The target was the putative Se/S carrier protein-like domain-containing protein from Megamonas.

Target sequence: MSRLGKSLKLVITFDNPTHAFAFESACKKGNIAGRLLPVPVELTGGCGIGWTSKIEDKSIVEDFIKQNNLSVDHILELEF

Starting minibinder: SDEEAVEIFAEAFGEEMVEALKEIYMAARKKGIDISNMTKKDLVKIFIELGMPENVAEDLIEYMREKVGMGEEEFIKHMRRALRAVAKKLNQ

Backbone model:
């Protein structure tokens, strides 16, 4: 956690909005903490929605993606 | 009305849902699914065509249904209406 109002976070990007909604629904069902957020399309390859969580949860989220065969674009670590 | 169905989904999920509805329509058209008679099973097939495992597609439908606060039959009727509105706009 950052004491300066910014912190490093996990960010998932998607090829299209339907995959972003599918990711969010799977995470809610699986009790994976995170949320959808707007992202610049330059970062995502075209989709203006990403998903974010605590950086400490990266391995949990990566395992969840594999276990559920979720479609994602990039898995990024971003400070904001 | 068909346009009201689009607004219901956009209010529940934000404006990106309009883009998602366009993607769903294009995939339905590509698979030859008649959106006026689309069933829940047809919608699952559309999501699989978009690259989802079947269980993820089923979870997404339930997530959307719960977020708009409808029963299953009502949800599918509204999805048909929304897709018809999208089809009409794309054909203009």
């Amino acid at each position: 956690m950052s004491r300066l109002g910014k912190s490093l976070k996990l960010v998932i990007t998607f090829d299209n909005p339907t995959h972003a909604f599918a990711f969010e629904s799977a995470c809610k069902k699986g009790n994976i903490a995170g949320r959808l957020l707007p992202v610049p399309v330059e970062l995502t390859g075209g989709c203006g929605i990403g998903w974010t969580s605590k950086i400490e949860d990266k391995s949990i989220v990566e395992d969840f993606i594999k276990q559920n065969n979720l479609s994602v674009d990039h898995i990024l670590e971003l400070e904001f | 009305s068909d346009e009201e169905a689009v607004e219901i989904f956009a209010e529940a999920f934000g404006e990106e849902m309009v883009e998602a509805l366009k993607e769903i329509y294009m995939a339905a058209r590509k698979k030859g699914i008649d959106i006026s008679n689309m069933t829940k099973k047809d919608l699952v097939k559309i999501f699989i065509e978009l690259g989802m495992p079947e269980n993820v597609a089923e979870d997404l439908i339930e997530y959307m249904r719960e977020k708009v606060g409808m029963g299953e039959e009502e949800f599918i009727k509204h999805m048909r209406r929304a897709l018809r509105a999208v089809a009409k706009k794309l054909n203009q």

Every structure and outcome here came from comparing computer predictions, and none was measured.

## Step 1: M52Y

As far as binding the target went, our first mutation, M52Y, was predicted to be highly detrimental. In the starting design, Met52 reached from a binder loop to rest against the target's Thr18 and Ala22. With tyrosine there, the binder could no longer be placed reliably. Perhaps a rigid ring could not fit where flexible methionine had. The starting design remained the reference, our best design so far.

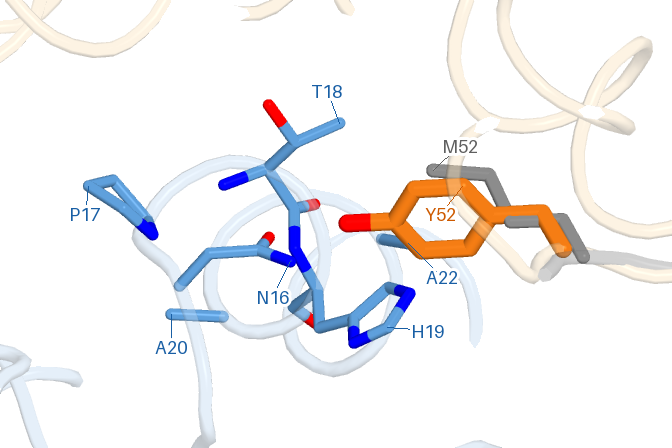
M52Y laid onto the earlier pose near target Thr18, His19 and Ala22, with the old side chain gray, the new one orange and target residues blue. Here and below, any dashes link polar atoms that lie close in one sampled model; the text counts only contacts that most of the models share.

## Step 2: L60M

Assuming the binder acquired L60M, the complex was expected to be much less stable. Leu60, on the binder's fourth helix, sat against target Phe21 and Ala22, and methionine left no trustworthy binding arrangement. Both side chains are hydrophobic and similar in size, which suggested that leucine's branched shape mattered. We kept leucine.

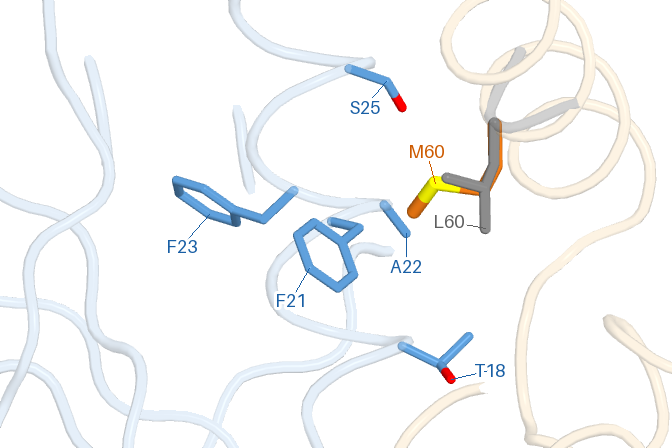
L60M laid onto the earlier pose, beside target Phe21 and Ala22.

## Step 3: D59N

With the reference as the baseline, D59N greatly raised predicted affinity. Asp59, also on the binder's fourth helix, had formed a salt bridge with target Lys29. Asparagine gave up that charge pairing, still leaned on the lysine, and made a hydrogen bond to the backbone of target Ser25. Elsewhere, binder Pro53 lost contact with target Asn69.

An amide can donate a hydrogen bond to a backbone carbonyl, which a charged aspartate cannot, and that bond may have been worth more than the salt bridge. This variant became the reference.

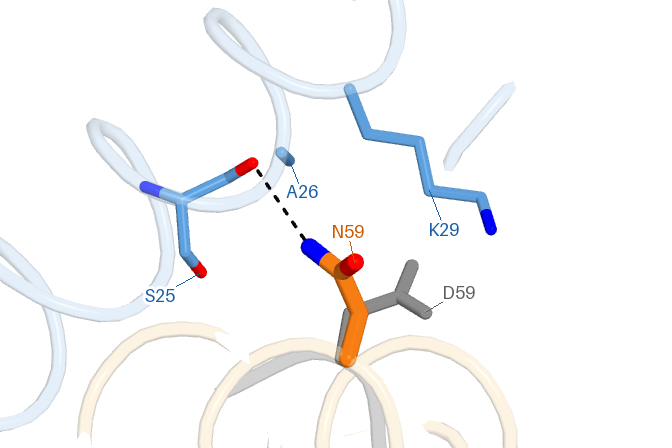
D59N with target Ser25, Ala26 and Lys29.

## Step 4: N59H

For target binding, N59H was computed to be very harmful. Histidine still lay against target Lys29 but lost the bond to the Ser25 backbone, plausibly because its ring could not put a donor in the same place. Contacts gained by binder Gly51 and Pro53, with target Ser71 and Asn69 respectively, did not make up the difference. Asn59 stayed.

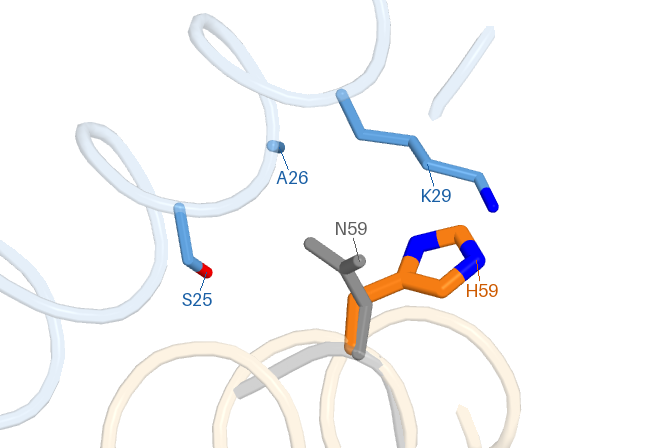
N59H beside target Ser25, Ala26 and Lys29.

## Step 5: A20I

Once the binder carried A20I, the modelled complex was far less stable. Ala20, on the binder's second helix, had touched target Phe21 with a side chain that is only a methyl group. The isoleucine variant found no dependable position on the target, possibly because its branched bulk held the surfaces apart. We kept alanine.

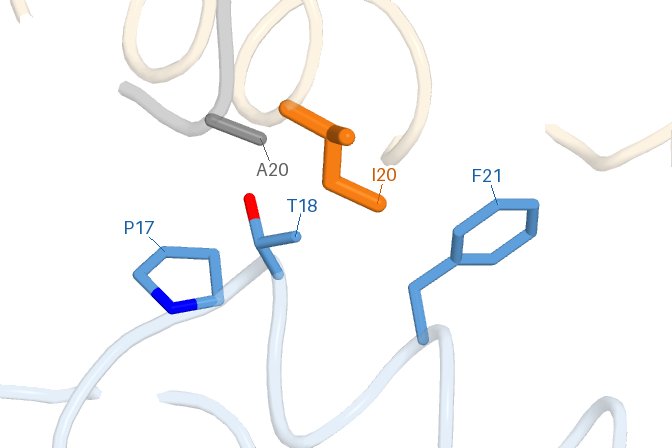
A20I with target Pro17, Thr18 and Phe21.

## Step 6: A20H

Against the reference, A20H sharply lowered predicted affinity. Where alanine had fitted beside target Phe21, histidine left the whole docking uncertain. Its ring could in principle stack on phenylalanine, but there was probably too little room here. The reference was unchanged.

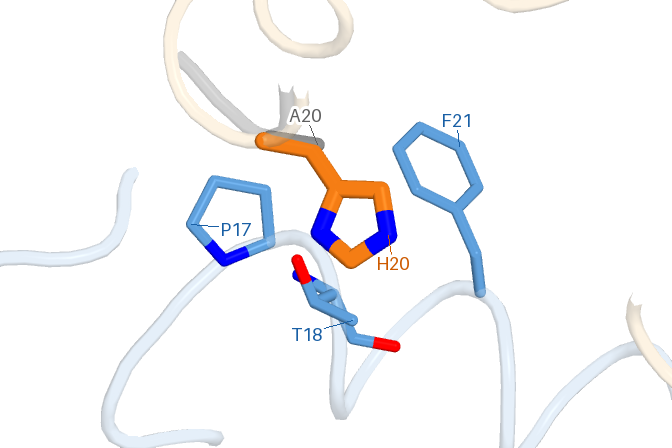
A20H laid onto the earlier pose, near target Pro17, Thr18 and Phe21.

## Step 7: Y63R

As far as binding went, Y63R was predicted to be strongly detrimental. Tyr63, on the binder's fourth helix, lay across target Glu24 and Ser25. You might have expected arginine to pair with that glutamate, yet no convincing complex emerged. The broad aromatic face was presumably more useful than a positive charge, and tyrosine stayed.

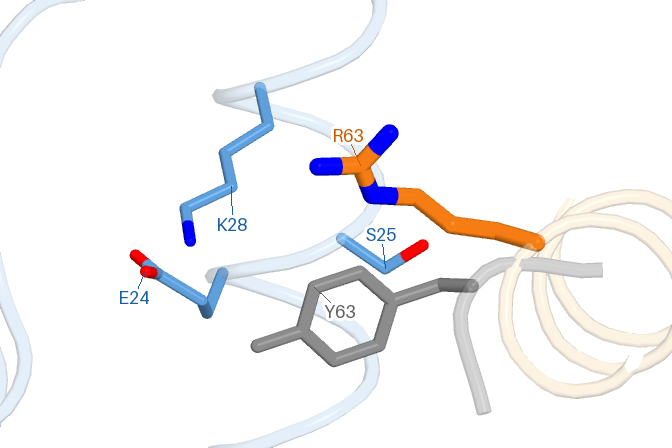
Y63R with target Glu24, Ser25 and Lys28.

## Step 8: E3K+H78L

With E3K+H78L in the binder, the complex was expected to be more stable. Position 3 lay on the binder's first helix and position 78 on its fifth, and neither held a lasting contact with the target before or after. The contacts therefore did not explain the gain, and we could not assign it to either mutation alone. Both went into the new reference.

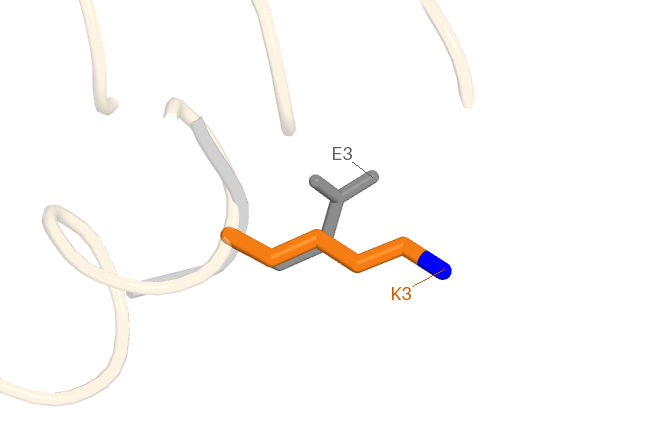
E3K, with no target residue near enough to be drawn.

## Step 9: E23D

Relative to that reference, E23D lowered computed affinity. Glu23, on the binder's second helix, rested on target Asn16 and hydrogen-bonded to both the backbone and side chain of Thr18. Aspartate only grazed target Asn16, Pro17 and Thr18. It has the same charge but is one methylene shorter, so lost reach was the likely problem. We kept glutamate.

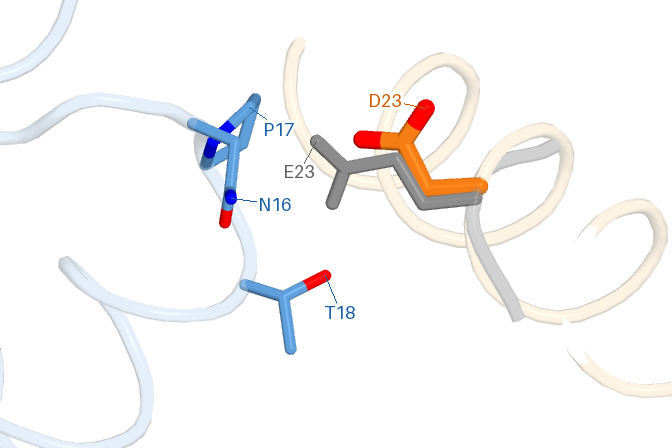
E23D beside target Asn16, Pro17 and Thr18.

## Step 10: K40L+N59A

In terms of predicted binding, K40L+N59A was highly detrimental. The binder's placement became unreliable. Lys40, on its third helix, had made no consistent target contact, whereas Asn59 had engaged target Ser25 and Lys29. Losing the amide was a plausible cause, but the two mutations were not tested separately. Neither was carried forward.

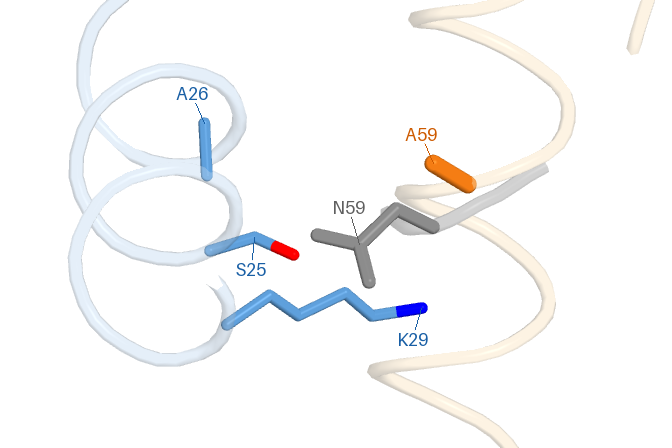
N59A with target Ser25, Ala26 and Lys29.

## Step 11: A20S

Assuming the binder took on A20S, the complex was predicted to be much less stable. Serine still touched target Phe21, and binder Phe9 and Tyr63 even gained contacts with that ring, so the contacts alone did not account for the loss. Serine is only a little larger than alanine; the cost may have come from putting a hydroxyl in a nonpolar spot. Alanine stayed.

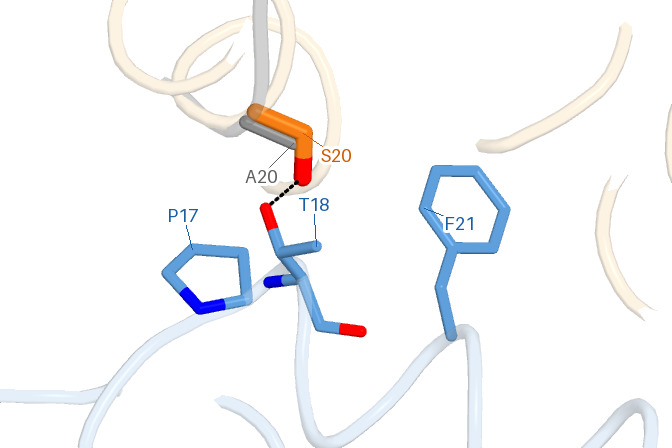
A20S near target Pro17, Thr18 and Phe21.

## Step 12: A20F

Compared with the reference, A20F greatly reduced modelled affinity. Alanine's contact with target Phe21 gave way to a complex with no well-defined arrangement, and we dropped the mutation. Taken with isoleucine, histidine and serine, this suggested that binder position 20 needed to be both small and nonpolar.

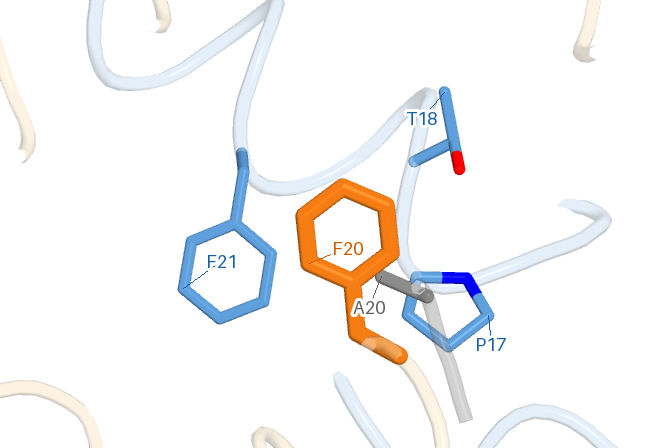
A20F beside target Pro17, Thr18 and Phe21.

## Step 13: F47L

As far as binding the target went, F47L was predicted to be beneficial. Phe47, on the binder's third helix, had pressed against target Thr18, while leucine only brushed it. Less contact did not in itself explain the gain, although a smaller hydrophobic side chain may have let its neighbours settle more comfortably. F47L joined the reference.

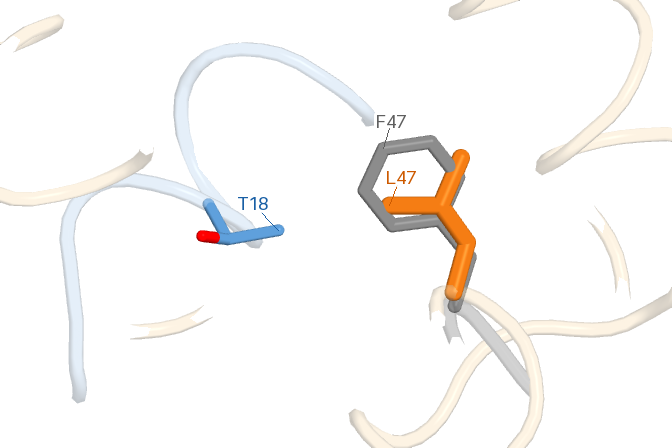
F47L with target Thr18.

## Step 14: V56F

When the binder acquired V56F, the computed complex became far less stable. Val56, on the binder's fourth helix, had made a compact hydrophobic contact with target Leu70. With phenylalanine, no credible docking remained, probably because the ring needed more space than the site offered. We kept valine.

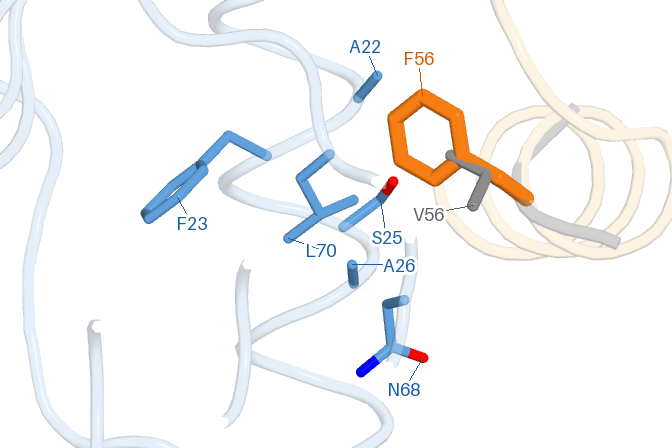
V56F laid onto the earlier pose, near target Ala22, Ala26, Asn68 and Leu70.

## Step 15: V56L+N59A

With the reference as the baseline, V56L+N59A lowered predicted affinity by a wide margin. Binder Val56 had met target Leu70, and binder Asn59 had met target Ser25 and Lys29; the variant could not be positioned with any certainty. N59A had also appeared in step 10, making it a suspect, but we could not tell whether leucine alone would be tolerated. Both mutations were discarded.

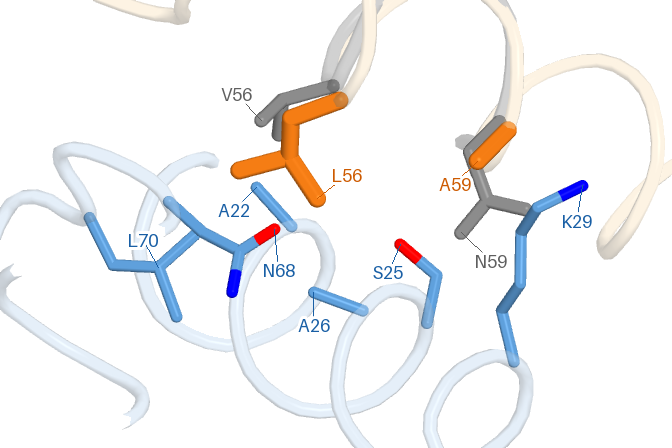
V56L+N59A laid onto the earlier pose, with target Ser25, Lys29 and Leu70.

## Step 16: G51N

For binding the target, G51N was computed to be about neutral. Gly51, in the loop between the binder's third and fourth helices, made a backbone hydrogen bond to target Ser71, and asparagine preserved it. A main-chain bond needs no particular side chain, which may explain the tolerance. With no clear gain, the reference kept glycine.

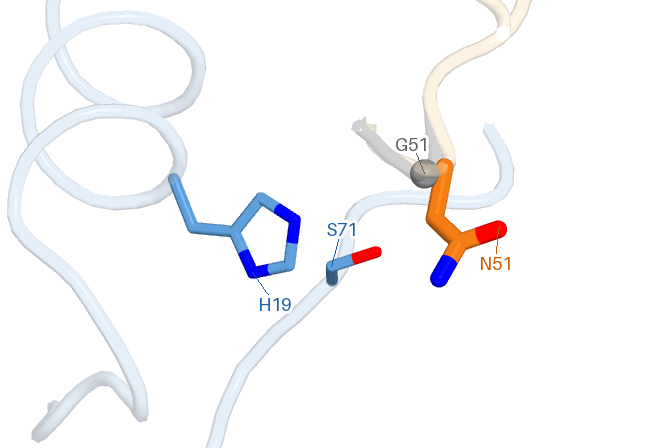
G51N beside target His19 and Ser71.

## Step 17: N59D

Assuming the binder acquired N59D, the complex was expected to be less stable. This reversal restored the salt bridge with target Lys29 and removed the hydrogen bond to the Ser25 backbone. It echoed step 3 in a changed background, supporting the idea that the neutral amide suited this site better than a complementary charge. Asn59 stayed.

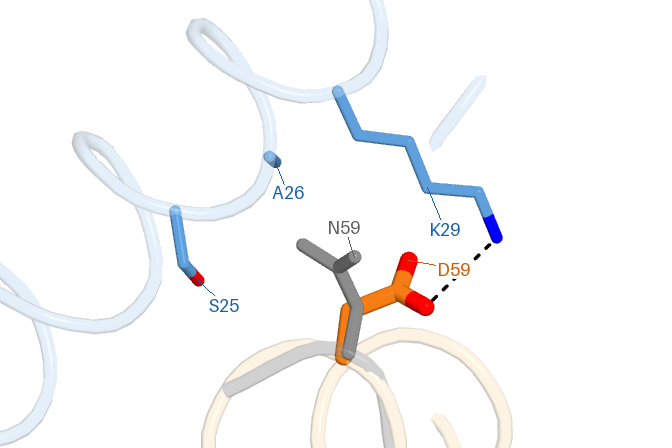
N59D with target Ser25, Ala26 and Lys29.

## Step 18: E16I

Set against the reference, E16I kept predicted affinity near baseline. Glu16, on the binder's second helix, already lay against target Phe21 and Ile49. Isoleucine held those contacts and added target Pro17, while binder Val56 picked up target Ala22. The extra contacts brought no clear benefit, perhaps because glutamate's methylene groups already covered the patch adequately. We kept glutamate.

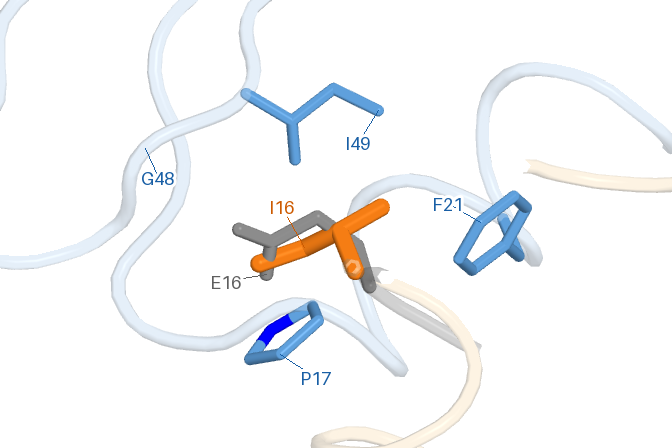
E16I with target Pro17, Phe21, Gly48 and Ile49.

## Step 19: G51Q

As far as binding went, G51Q was predicted to be essentially neutral. Glutamine, like asparagine, retained the binder loop's backbone hydrogen bond to target Ser71, again suggesting that the main chain did the work here. The reference was unchanged.

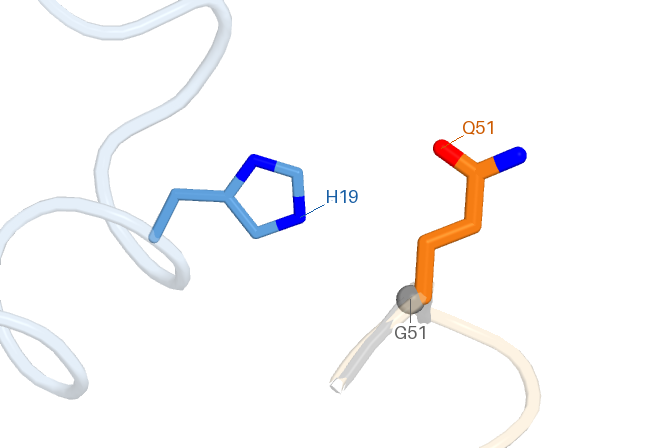
G51Q near target His19.

## What the target favored

The best design was the reference established in step 13, carrying E3K+F47L+D59N+H78L. It was predicted to bind far better than the starting design, and its interface was modelled with confidence.

Final minibinder: SDKEAVEIFAEAFGEEMVEALKEIYMAARKKGIDISNMTKKDLVKILIELGMPENVAENLIEYMREKVGMGEEEFIKLMRRALRAVAKKLNQ

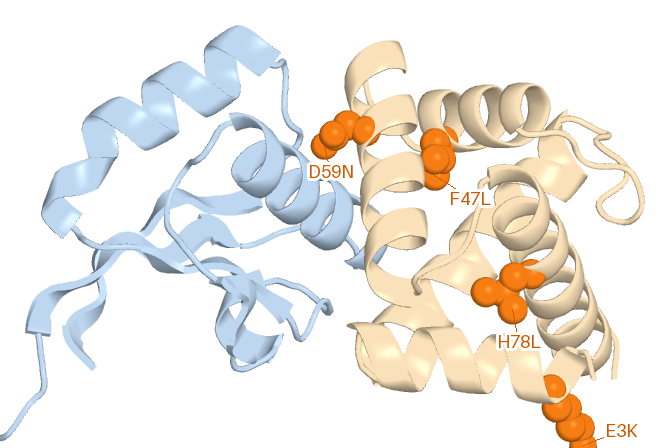
The whole final complex, with the target pale blue, the binder pale orange and side chains that differ from the start shown as orange spheres.

So what did this target want from a binder? The predictions favored a closely fitted nonpolar surface around target Phe21 and Ala22, supplied by binder Phe13, Met17, Ala20, Met52 and Leu60. Shape appeared to matter: a tiny nonpolar side chain at binder position 20, flexible methionine at 52 and branched leucine at 60. Alongside these, they favored the binder's compact Val56 against target Leu70, its aromatic Tyr63 over target Glu24 and Ser25, and leucine over phenylalanine at binder position 47.

Among polar contacts, the predictions favored side chains that reached the target's backbone: binder Glu23, long enough to bond to target Thr18, and binder Asn59, able to donate to target Ser25. Binder positions 16 and 51 tolerated the substitutions tried, and E3K+H78L helped as a pair without steady target contact.

The changes to avoid, on these predictions, were added bulk at binder positions 20, 52 and 56, even a small polar group at 20, methionine at 60, arginine at 63, a shorter acid at 23, and giving up the amide at 59, even for a salt bridge.